# Fitting a nanobody to a YARHG domain-containing protein

The target, from a YARHG domain-containing protein of Methyloligella: MQAYVTTAVAYALLLGTTVLATADMLKYDGMCAMGLASGKTIQTNCNISEEIAGMHYCFGSEEAKAKFMETPEPNIAKAEKFYQSLE

The starting nanobody: QVQLVESGGGLVQAGGSLRLSCAASGITSDIIWMAWYRQDPGKQRALVARITYFGYTRYDDSVKGRFTISRDNAKNTVHLQMNSLKPEDTAVYYCNALANEDLAHYWGQGTQVTVSS

The predicted pose of the binder on its target:
């Protein structure tokens, strides 16, 4: 079972089965990273994900993940820029 | 018309608790985030806590373990449970919603929280 980054208070049932992914490791509040790189806000439950350099990235589909992973560094740069503009 | 209505602020002794609530109306699209910000005189508003549609949360370091944000997607409401309050938590607290349709932030009027020593 793949652990998601959650608050320990909100998901106490996860404590006994997996290493909880902390909110500090989850990128973009679980939004689709390829969506963000494309200027879109796509909410996910993080069922489709990838760990890159210790950080957990989520995707709305396998196709979005594959596209993101074709050029991860430029896509991360775009996603970061757009995500910061939402704040 | 978009309206965010806050409640639950007030005066409390240090170590006490308050629960802030905010209801959003007039937003017809999904709400990406609902959040609580605080503002001190002469400063920019600062994020206290934020929660996404699927329940992912983010907290300012100073409130981790004391404050809990929650949201009801069906009612478009957000709550902030504020426990173990300190005088440093004294501020005006603002409800915020980021609407998906226009990517615009909407704000409540603010509610005063005052924590006496």
């Amino acid at each position: 079972m793949q652990a998601y980054v959650t608050t320990a208070v909100a998901y106490a049932l996860l404590l006994g089965t997996t290493v909880l992914a902390t909110a500090d490791m989850l990128k973009y509040d679980g939004m689709c990273a390829m969506g963000l790189a494309s200027g879109k806000t796509i909410q996910t439950n993080c069922n489709i994900s990838e760990e890159i350099a210790g950080m957990h990235y989520c995707f709305g589909s396998e196709e979005a993940k594959a596209k993101f992973m074709e050029t991860p560094e430029p896509n991360i740069a775009k996603a970061e820029k757009f995500y910061q503009s939402l704040e | 018309q978009v309206q965010l209505v806050e409640s639950g602020g007030g005066l409390v002794q240090a170590g006490g608790s308050l629960r802030l609530s905010c209801a959003a109306s007039g937003i017809t699209s999904d709400i990406i985030w609902m959040a609580w910000y605080r503002q001190d005189p002469g400063k920019q508003r600062a994020l206290v806590a934020r929660i996404t549609y699927f329940g992912y949360t983010r907290y300012d370091d100073s409130v981790k373990g004391r404050f809990t944000i929650s949201r009801d997607n069906a009612k478009n409401t957000v709550h902030l449970q504020m426990n173990s309050l300190k005088p440093e938590d004294t501020a005006v607290y603002y409800c915020n919603a980021l609407a998906n349709e226009d990517l615009a932030h909407y704000w409540g009027q603010g509610t005063q929280v005052t924590v006496s020593s």

Numbering runs sequentially along each chain, without an antibody scheme. The target site combines a loop stretch from Asp24 to Met31, another from Thr41 to Cys46, and helical Phe82, Tyr83 and Leu86, followed by Glu87.

The binder rests Trp33 of CDR1 against target Met31, Tyr83, Leu86 and Glu87. CDR2 lays Tyr53, Phe54 and Tyr56 across the loops and offers Arg50 and Arg58 to acidic residues, while CDR3 reaches target Thr41, Phe82 and Leu86.

All structures and outcomes here are computed predictions, not measurements. Each trial makes one or more swaps in the template, the best design so far.

## Around the helix and target Thr41

What happens with W33I + R58M + H105W, one swap in each CDR?

Result: The variant ranks far lower, and no reliable pose emerges. It gives up the broad ring of binder Trp33 and the links from Arg58 to target Asp29 and Tyr83. It also replaces His105, which hydrogen-bonds to the target's Leu86 backbone. Any of these could contribute.

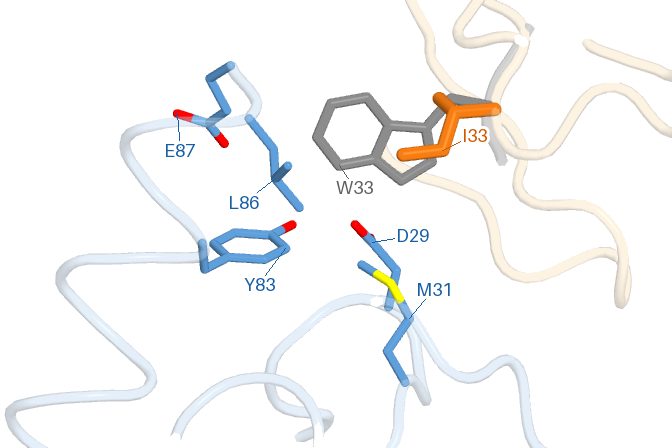
W33I on the template's pose near target Met31, Tyr83 and Leu86, with the old side chain gray, the new one orange and target residues blue. Each close-up shows one of several predicted models, with close polar atoms joined by dashes; a bond that most other predictions lack is treated as absent in the text.

Does N100Q, lengthening a CDR3 amide by one carbon, matter?

Result: It is predicted to be harmless but no gain, so the template stays. Binder Asn100 already hydrogen-bonds to target Thr41. Glutamine does too, and its extra bond to that residue's backbone brings no evident benefit.

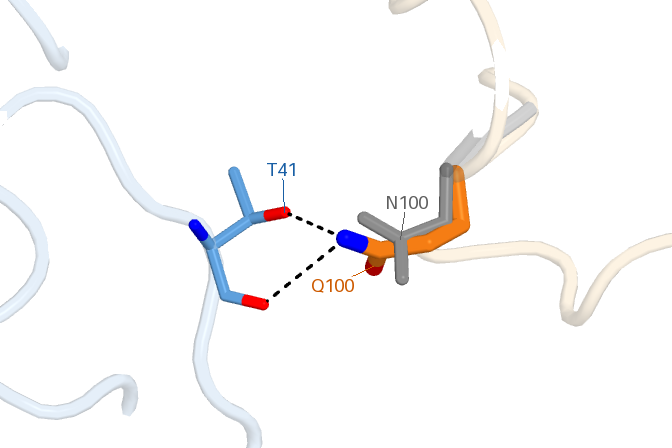
N100Q beside target Thr41.

How does D30N + I32L + N100S fare, across CDR1 and CDR3?

Result: It ranks lower. Binder Leu32 keeps isoleucine's contacts with target Met31 and Thr41 and adds Gln43, which also gains a bond from the binder's Tyr53 backbone. Position 30 has no lasting contact either way. Ser100, perhaps too short, loses the Thr41 bond, a possible cause that this trial cannot isolate.

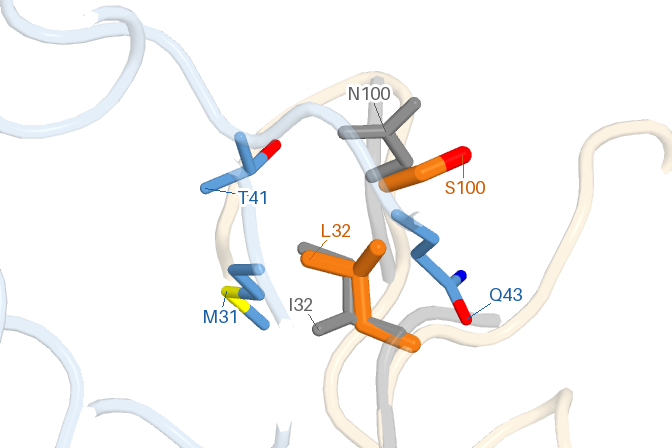
I32L and N100S with target Met31, Thr41 and Gln43.

## CDR2 and the acidic patch

What does removing a methyl group with T57S do?

Result: The ranking is about level, and the swap is not kept. Either side chain only grazes target Ala23. Binder Arg58 loses its salt bridge to target Asp29, suggesting that this particular pairing is dispensable.

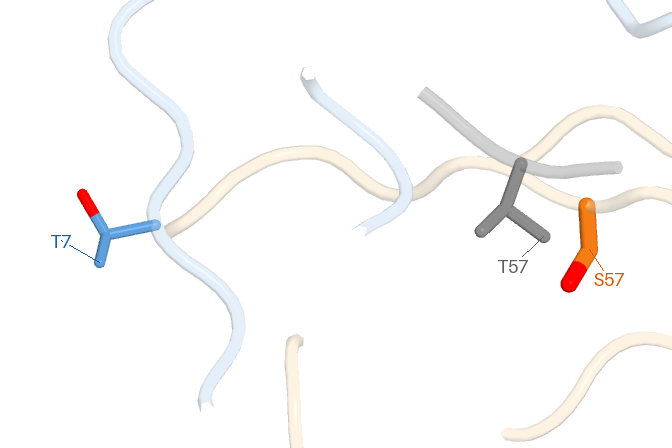
T57S with target Thr7.

And if three CDR2 side chains shrink, in R50K + T52G + T57A?

Result: The set is predicted to be helpful and becomes the template. Binder Lys50 preserves arginine's salt bridges to target Asp29 and Glu87 and its hydrogen bond to Tyr83. Gly52 gives up threonine's contact with Asp29, and Ala57 remains peripheral. Binder Tyr56 gains target Cys46, while binder Leu103 leaves target Phe82. Less bulk may let CDR2 settle better, but no single swap can take the credit.

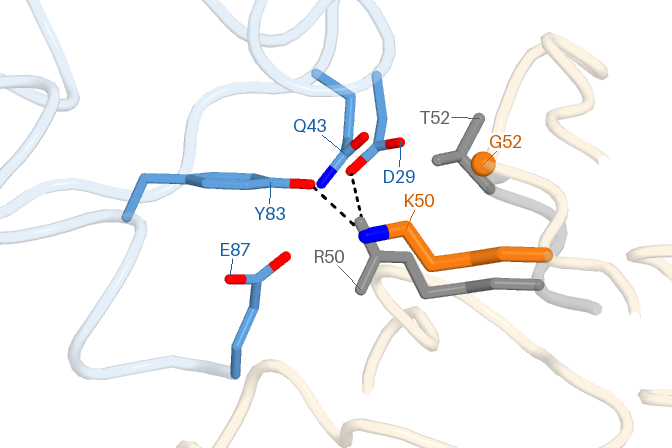
R50K and T52G among target Asp29, Gln43, Tyr83 and Glu87.

Where does Y53F + R58L + L103F, a more hydrophobic set, land?

Result: It ranks far lower. Binder position 53 still touches target Gln43, and Phe103 adds target Thr41 and Phe82 to leucine's contact with Leu86. Binder Arg58 only skirts target Ala23, Asp24 and Asp29 here, and Leu58 skirts the first two. Losing a positive charge near acids may matter, but the contacts do not explain so large a drop.

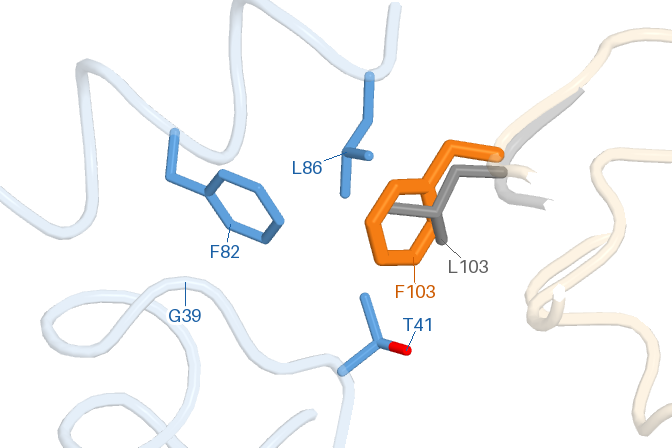
L103F with target Thr41, Phe82 and Leu86.

## The binder's aromatic face

What follows when Y56F removes a hydroxyl from CDR2?

Result: The design ranks higher and is the new template. Binder Phe56 still covers target Leu26, Asp29, Gly30 and Cys46, and lies against Asn45 where tyrosine bonded to its backbone. Binder Trp33 also regains contact with target Met31. A hydroxyl must shed water to enter an interface, and its bond here may not repay that cost.

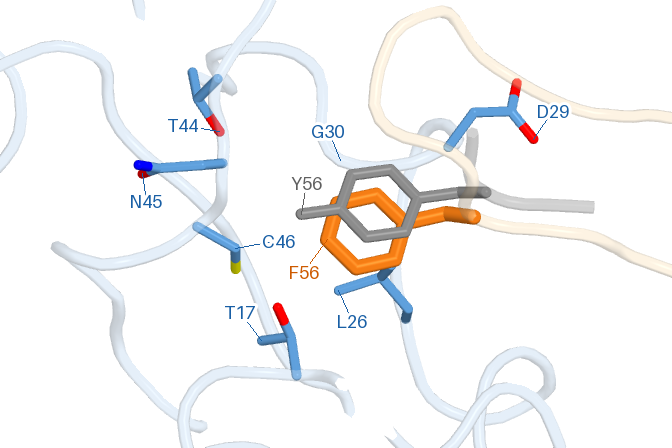
Y56F among target Leu26, Asp29, Gly30, Asn45 and Cys46.

How about W33Y + Y53S + F56T, with smaller, hydroxyl-bearing side chains?

Result: This is predicted to be very harmful. Binder Tyr33 merely brushes target Leu86 and Glu87, where tryptophan also covered Met31 and Tyr83. Ser53 and Thr56 trade ring packing for hydrogen bonds to target Asp29 and, from Ser53, Gln43. The pose moves, and binder Lys50 loses its Asp29 salt bridge. The new polar bonds apparently cannot offset these losses.

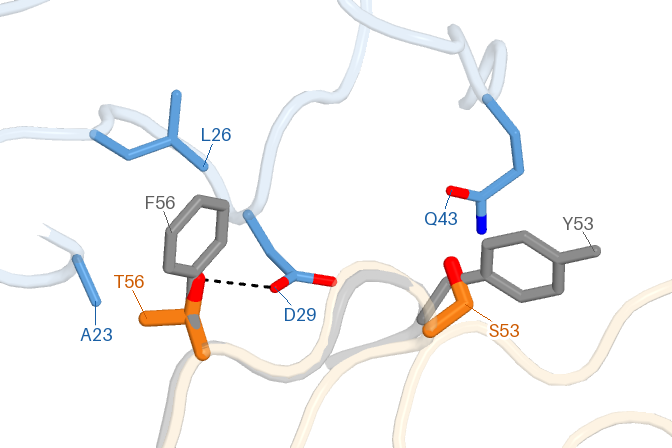
F56T and Y53S near target Leu26, Asp29 and Gln43, with the old binder laid onto the new pose.

What does F56L, exchanging a ring for a branched chain, do?

Result: It ranks lower. Binder Leu56 only grazes the loop surface that phenylalanine covers. Binder Trp33 also loses target Glu87, and Arg58 its bond to target Tyr83. Hydrophobicity alone seems insufficient at position 56, where the ring's size and flatness probably count.

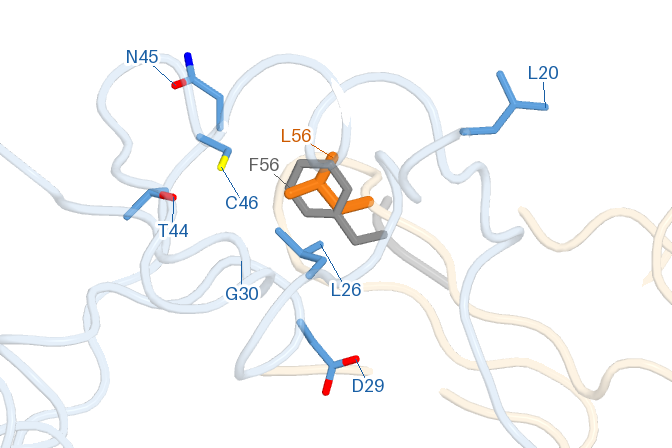
F56L with target Leu26, Asp29, Gly30, Asn45 and Cys46.

What comes of W33R + L103F, adding a charge to CDR1 and a ring to CDR3?

Result: The pair is predicted to be harmful. Binder Arg33 forms salt bridges with target Asp29 and Glu87 and hydrogen bonds with Tyr83 and the Leu86 backbone, and Phe103 again adds target Thr41 and Phe82. However, tryptophan's packing is gone, and binder Arg58 loses its links to Asp29, Tyr83 and Glu87. The new arginine may simply take over partners already served.

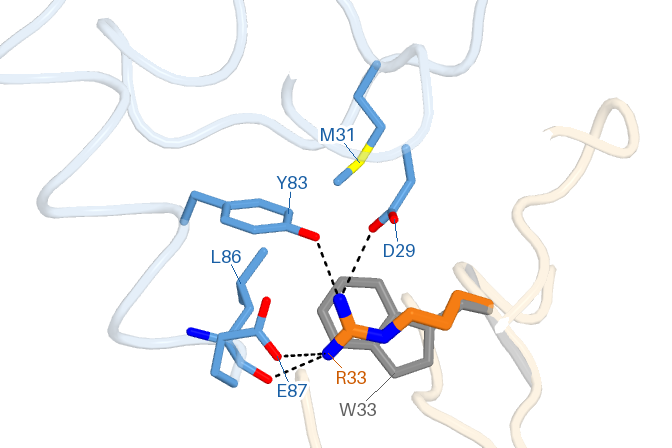
W33R facing target Asp29, Tyr83, Leu86 and Glu87.

How does redistributing CDR2's bulk with Y53W + F54G + F56Y turn out?

Result: It ranks far lower. Binder Trp53 meets only target Gln43, as tyrosine did, while Gly54 abandons phenylalanine's contacts with target Gln43, Thr44 and Asn45. The binder repositions, and Tyr56 slips off target Asp29 and Asn45 and touches Val9. The missing ring is a plausible cause, mixed with the return of a less favored tyrosine.

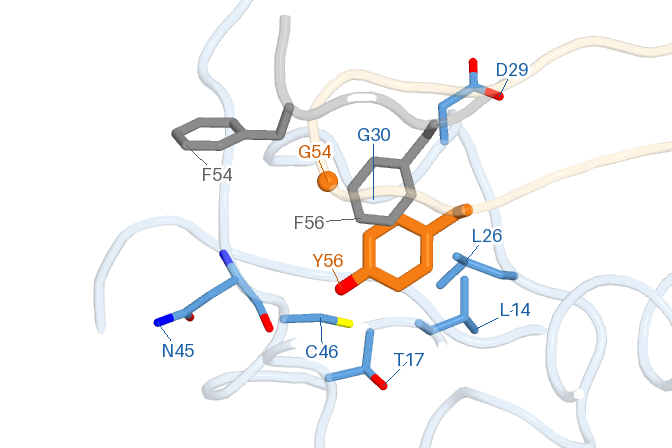
F56Y and F54G near target Leu26, Gly30, Asn45 and Cys46.

## CDR3 and the target's Thr41 loop

What happens when N100Q + D102G changes two polar CDR3 residues?

Result: The pair ranks higher and is carried forward. Binder Gln100 keeps the hydrogen bond to target Thr41, and position 102 has no stable contact before or after. Since N100Q alone is neutral on an earlier template, D102G or the combination is the likely source. Lost negative charge or added flexibility could be responsible, but the contacts offer no explanation.

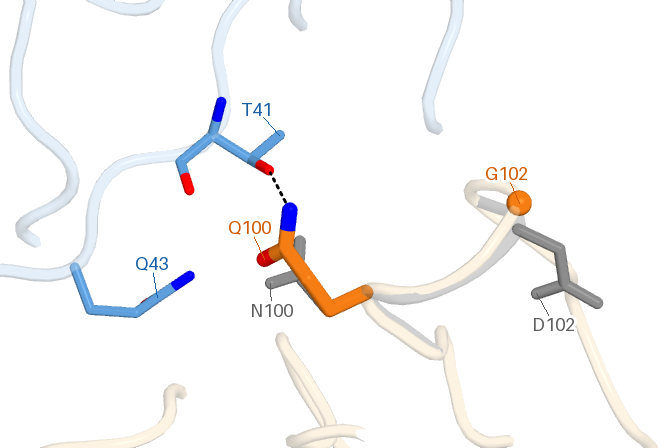
N100Q and D102G with target Thr41 and Gln43.

Do the conservative swaps F54Y + L103I make a difference?

Result: They are predicted to be harmful. Binder Tyr54 retains target Gln43, Thr44 and Asn45, and Ile103 retains target Leu86. With the partners unchanged, the contacts do not reveal whether the hydroxyl or the altered branching is at fault.

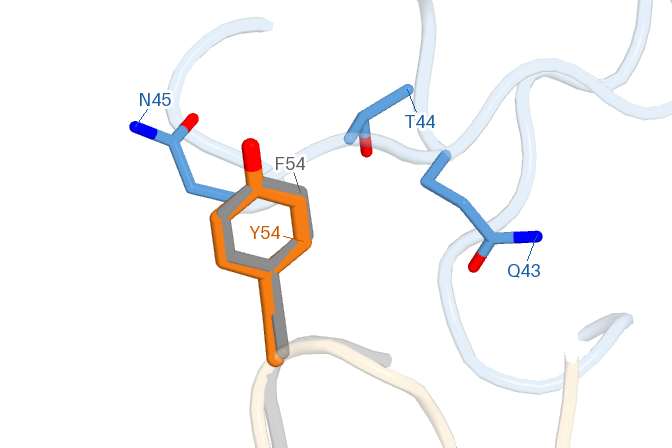
F54Y against target Gln43, Thr44 and Asn45.

## Between the loops and the helix

What is the effect of K50F + F56L + A57M in CDR2?

Result: The variant ranks far lower and cannot be placed reliably. Phenylalanine cannot reproduce binder Lys50's salt bridges to target Asp29 and Glu87 or its bond to Tyr83. That loss may compound F56L, already unfavorable alone, while Met57 adds bulk where alanine made no lasting contact.

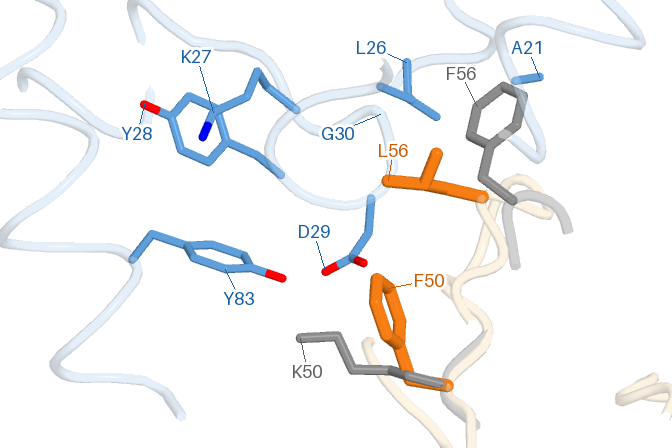
F56L and K50F on the template's pose, near target Leu26, Asp29 and Tyr83.

And W33E + L98V, with an acid in CDR1 and a shorter side chain in CDR3?

Result: This is predicted to be very harmful, with no dependable pose. Binder Leu98 only brushes target Leu86, so suspicion falls on Glu33, which removes the large ring and would put negative charge near target Asp29 and Glu87. Valine's share remains untested.

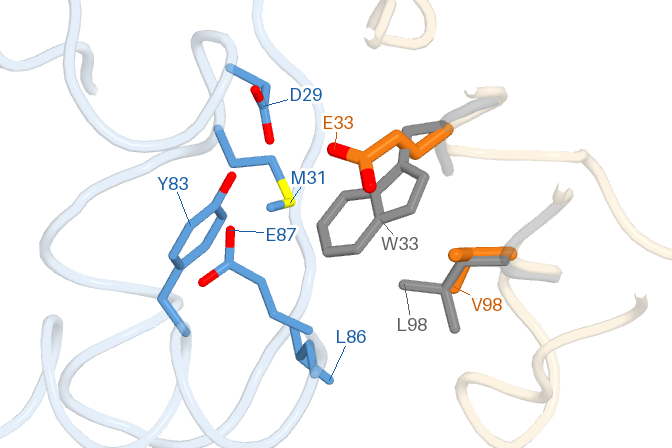
W33E and L98V on the template's pose, near target Asp29, Leu86 and Glu87.

Where does a more polar CDR2, through F54Y + F56N + A57H, stand?

Result: It ranks lower. Binder Tyr54 keeps the same partners, and His57 scarcely reaches target Ala23. Asn56 bonds to the target's Thr44 backbone but retains only Leu26 from phenylalanine's patch, and binder Trp33 loses target Met31. This fits a preference for a ring at 56, though the swaps are not separated.

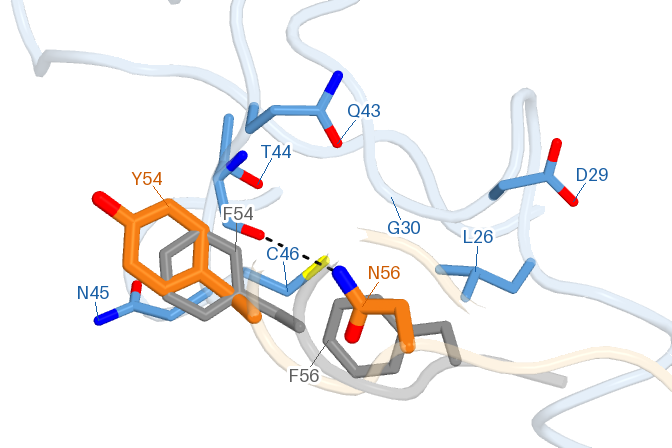
F56N and F54Y with target Leu26, Gln43, Thr44 and Asn45.

What about Y53D + F56Y + L103V, spanning CDR2 and CDR3?

Result: The set ranks far lower. Binder Asp53 still meets target Gln43, Tyr56 bonds to the target's Asn45 backbone but leaves Asp29, and Val103 hardly reaches target Leu86. The pose changes, and binder Trp33 parts from target Met31. Thinner packing and another acid near an acidic site may both contribute.

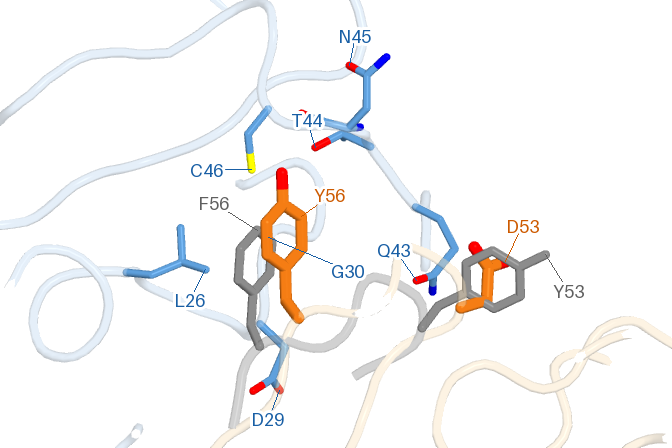
F56Y and Y53D among target Asp29, Gln43 and Asn45.

How does I32T + R58I, in CDR1 and CDR2, compare?

Result: It is predicted to be very harmful, leaving the pose uncertain. In the template, binder Ile32 lies against target Met31 and Thr41, while Arg58 bonds to target Tyr83 and pairs with Glu87. Losing either the hydrophobic contact or the charge could matter.

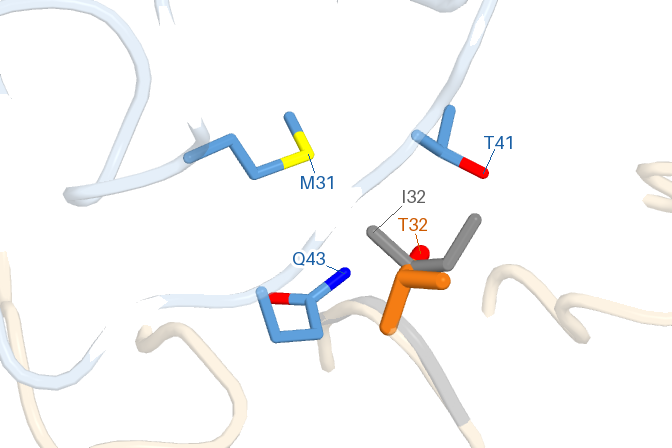
I32T on the template's pose, beside target Met31, Thr41 and Gln43.

What does L98Y do, placing a ring at the base of CDR3?

Result: It ranks far lower. Binder Tyr98 presses against target Leu86, which leucine only grazed, but the pose moves and binder Phe56 loses target Asp29. The added bulk probably improves one local contact at the expense of the overall fit.

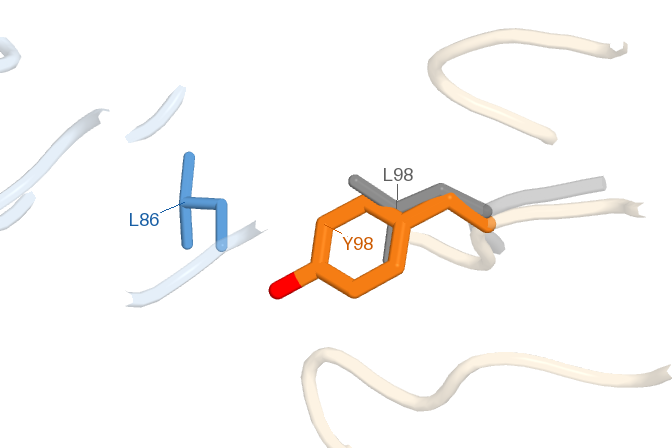
L98Y beside target Leu86.

## The whole interface

The best design carries R50K + T52G + Y56F + T57A + N100Q + D102G. It ranks far higher than the start, with a confidently predicted interface.

Its sequence: QVQLVESGGGLVQAGGSLRLSCAASGITSDIIWMAWYRQDPGKQRALVAKIGYFGFARYDDSVKGRFTISRDNAKNTVHLQMNSLKPEDTAVYYCNALAQEGLAHYWGQGTQVTVSS

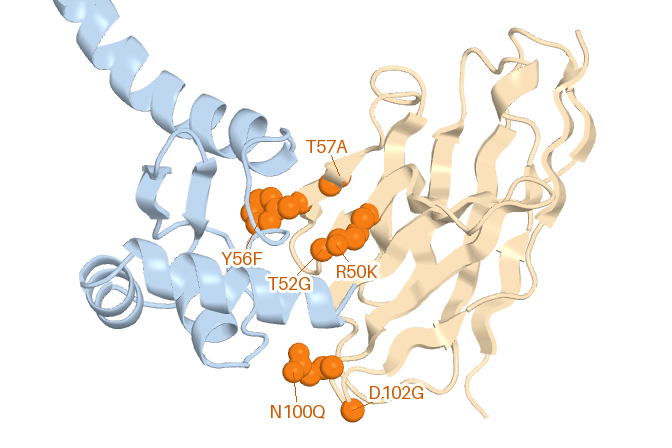
The final complex, with the target pale blue, the binder pale orange and side chains that differ from the start as orange spheres.

The predictions favor broad aromatic packing beside positive charge. The clearest case is binder position 56, where phenylalanine outranks both tyrosine and leucine against target Leu26, Asp29, Gly30, Asn45 and Cys46. Evidence from combined swaps supports binder Trp33 between target Met31 and the helix, and binder Tyr53 and Phe54 along the target's Gln43 loop.

Around target Asp29, Tyr83 and Glu87, the favored binder has Lys50 and Arg58, with small residues at 52 and 57. It also keeps Ile32 and Gln100 on target Thr41, Leu103 on target Leu86, and glycine at 102.

The predictions disfavor a bulky tyrosine at binder position 98, and sets of swaps that strip away the rings or replace those positive charges with hydrophobic side chains. Extra hydrogen bonds are a poor trade here when they come at the cost of the aromatic fit.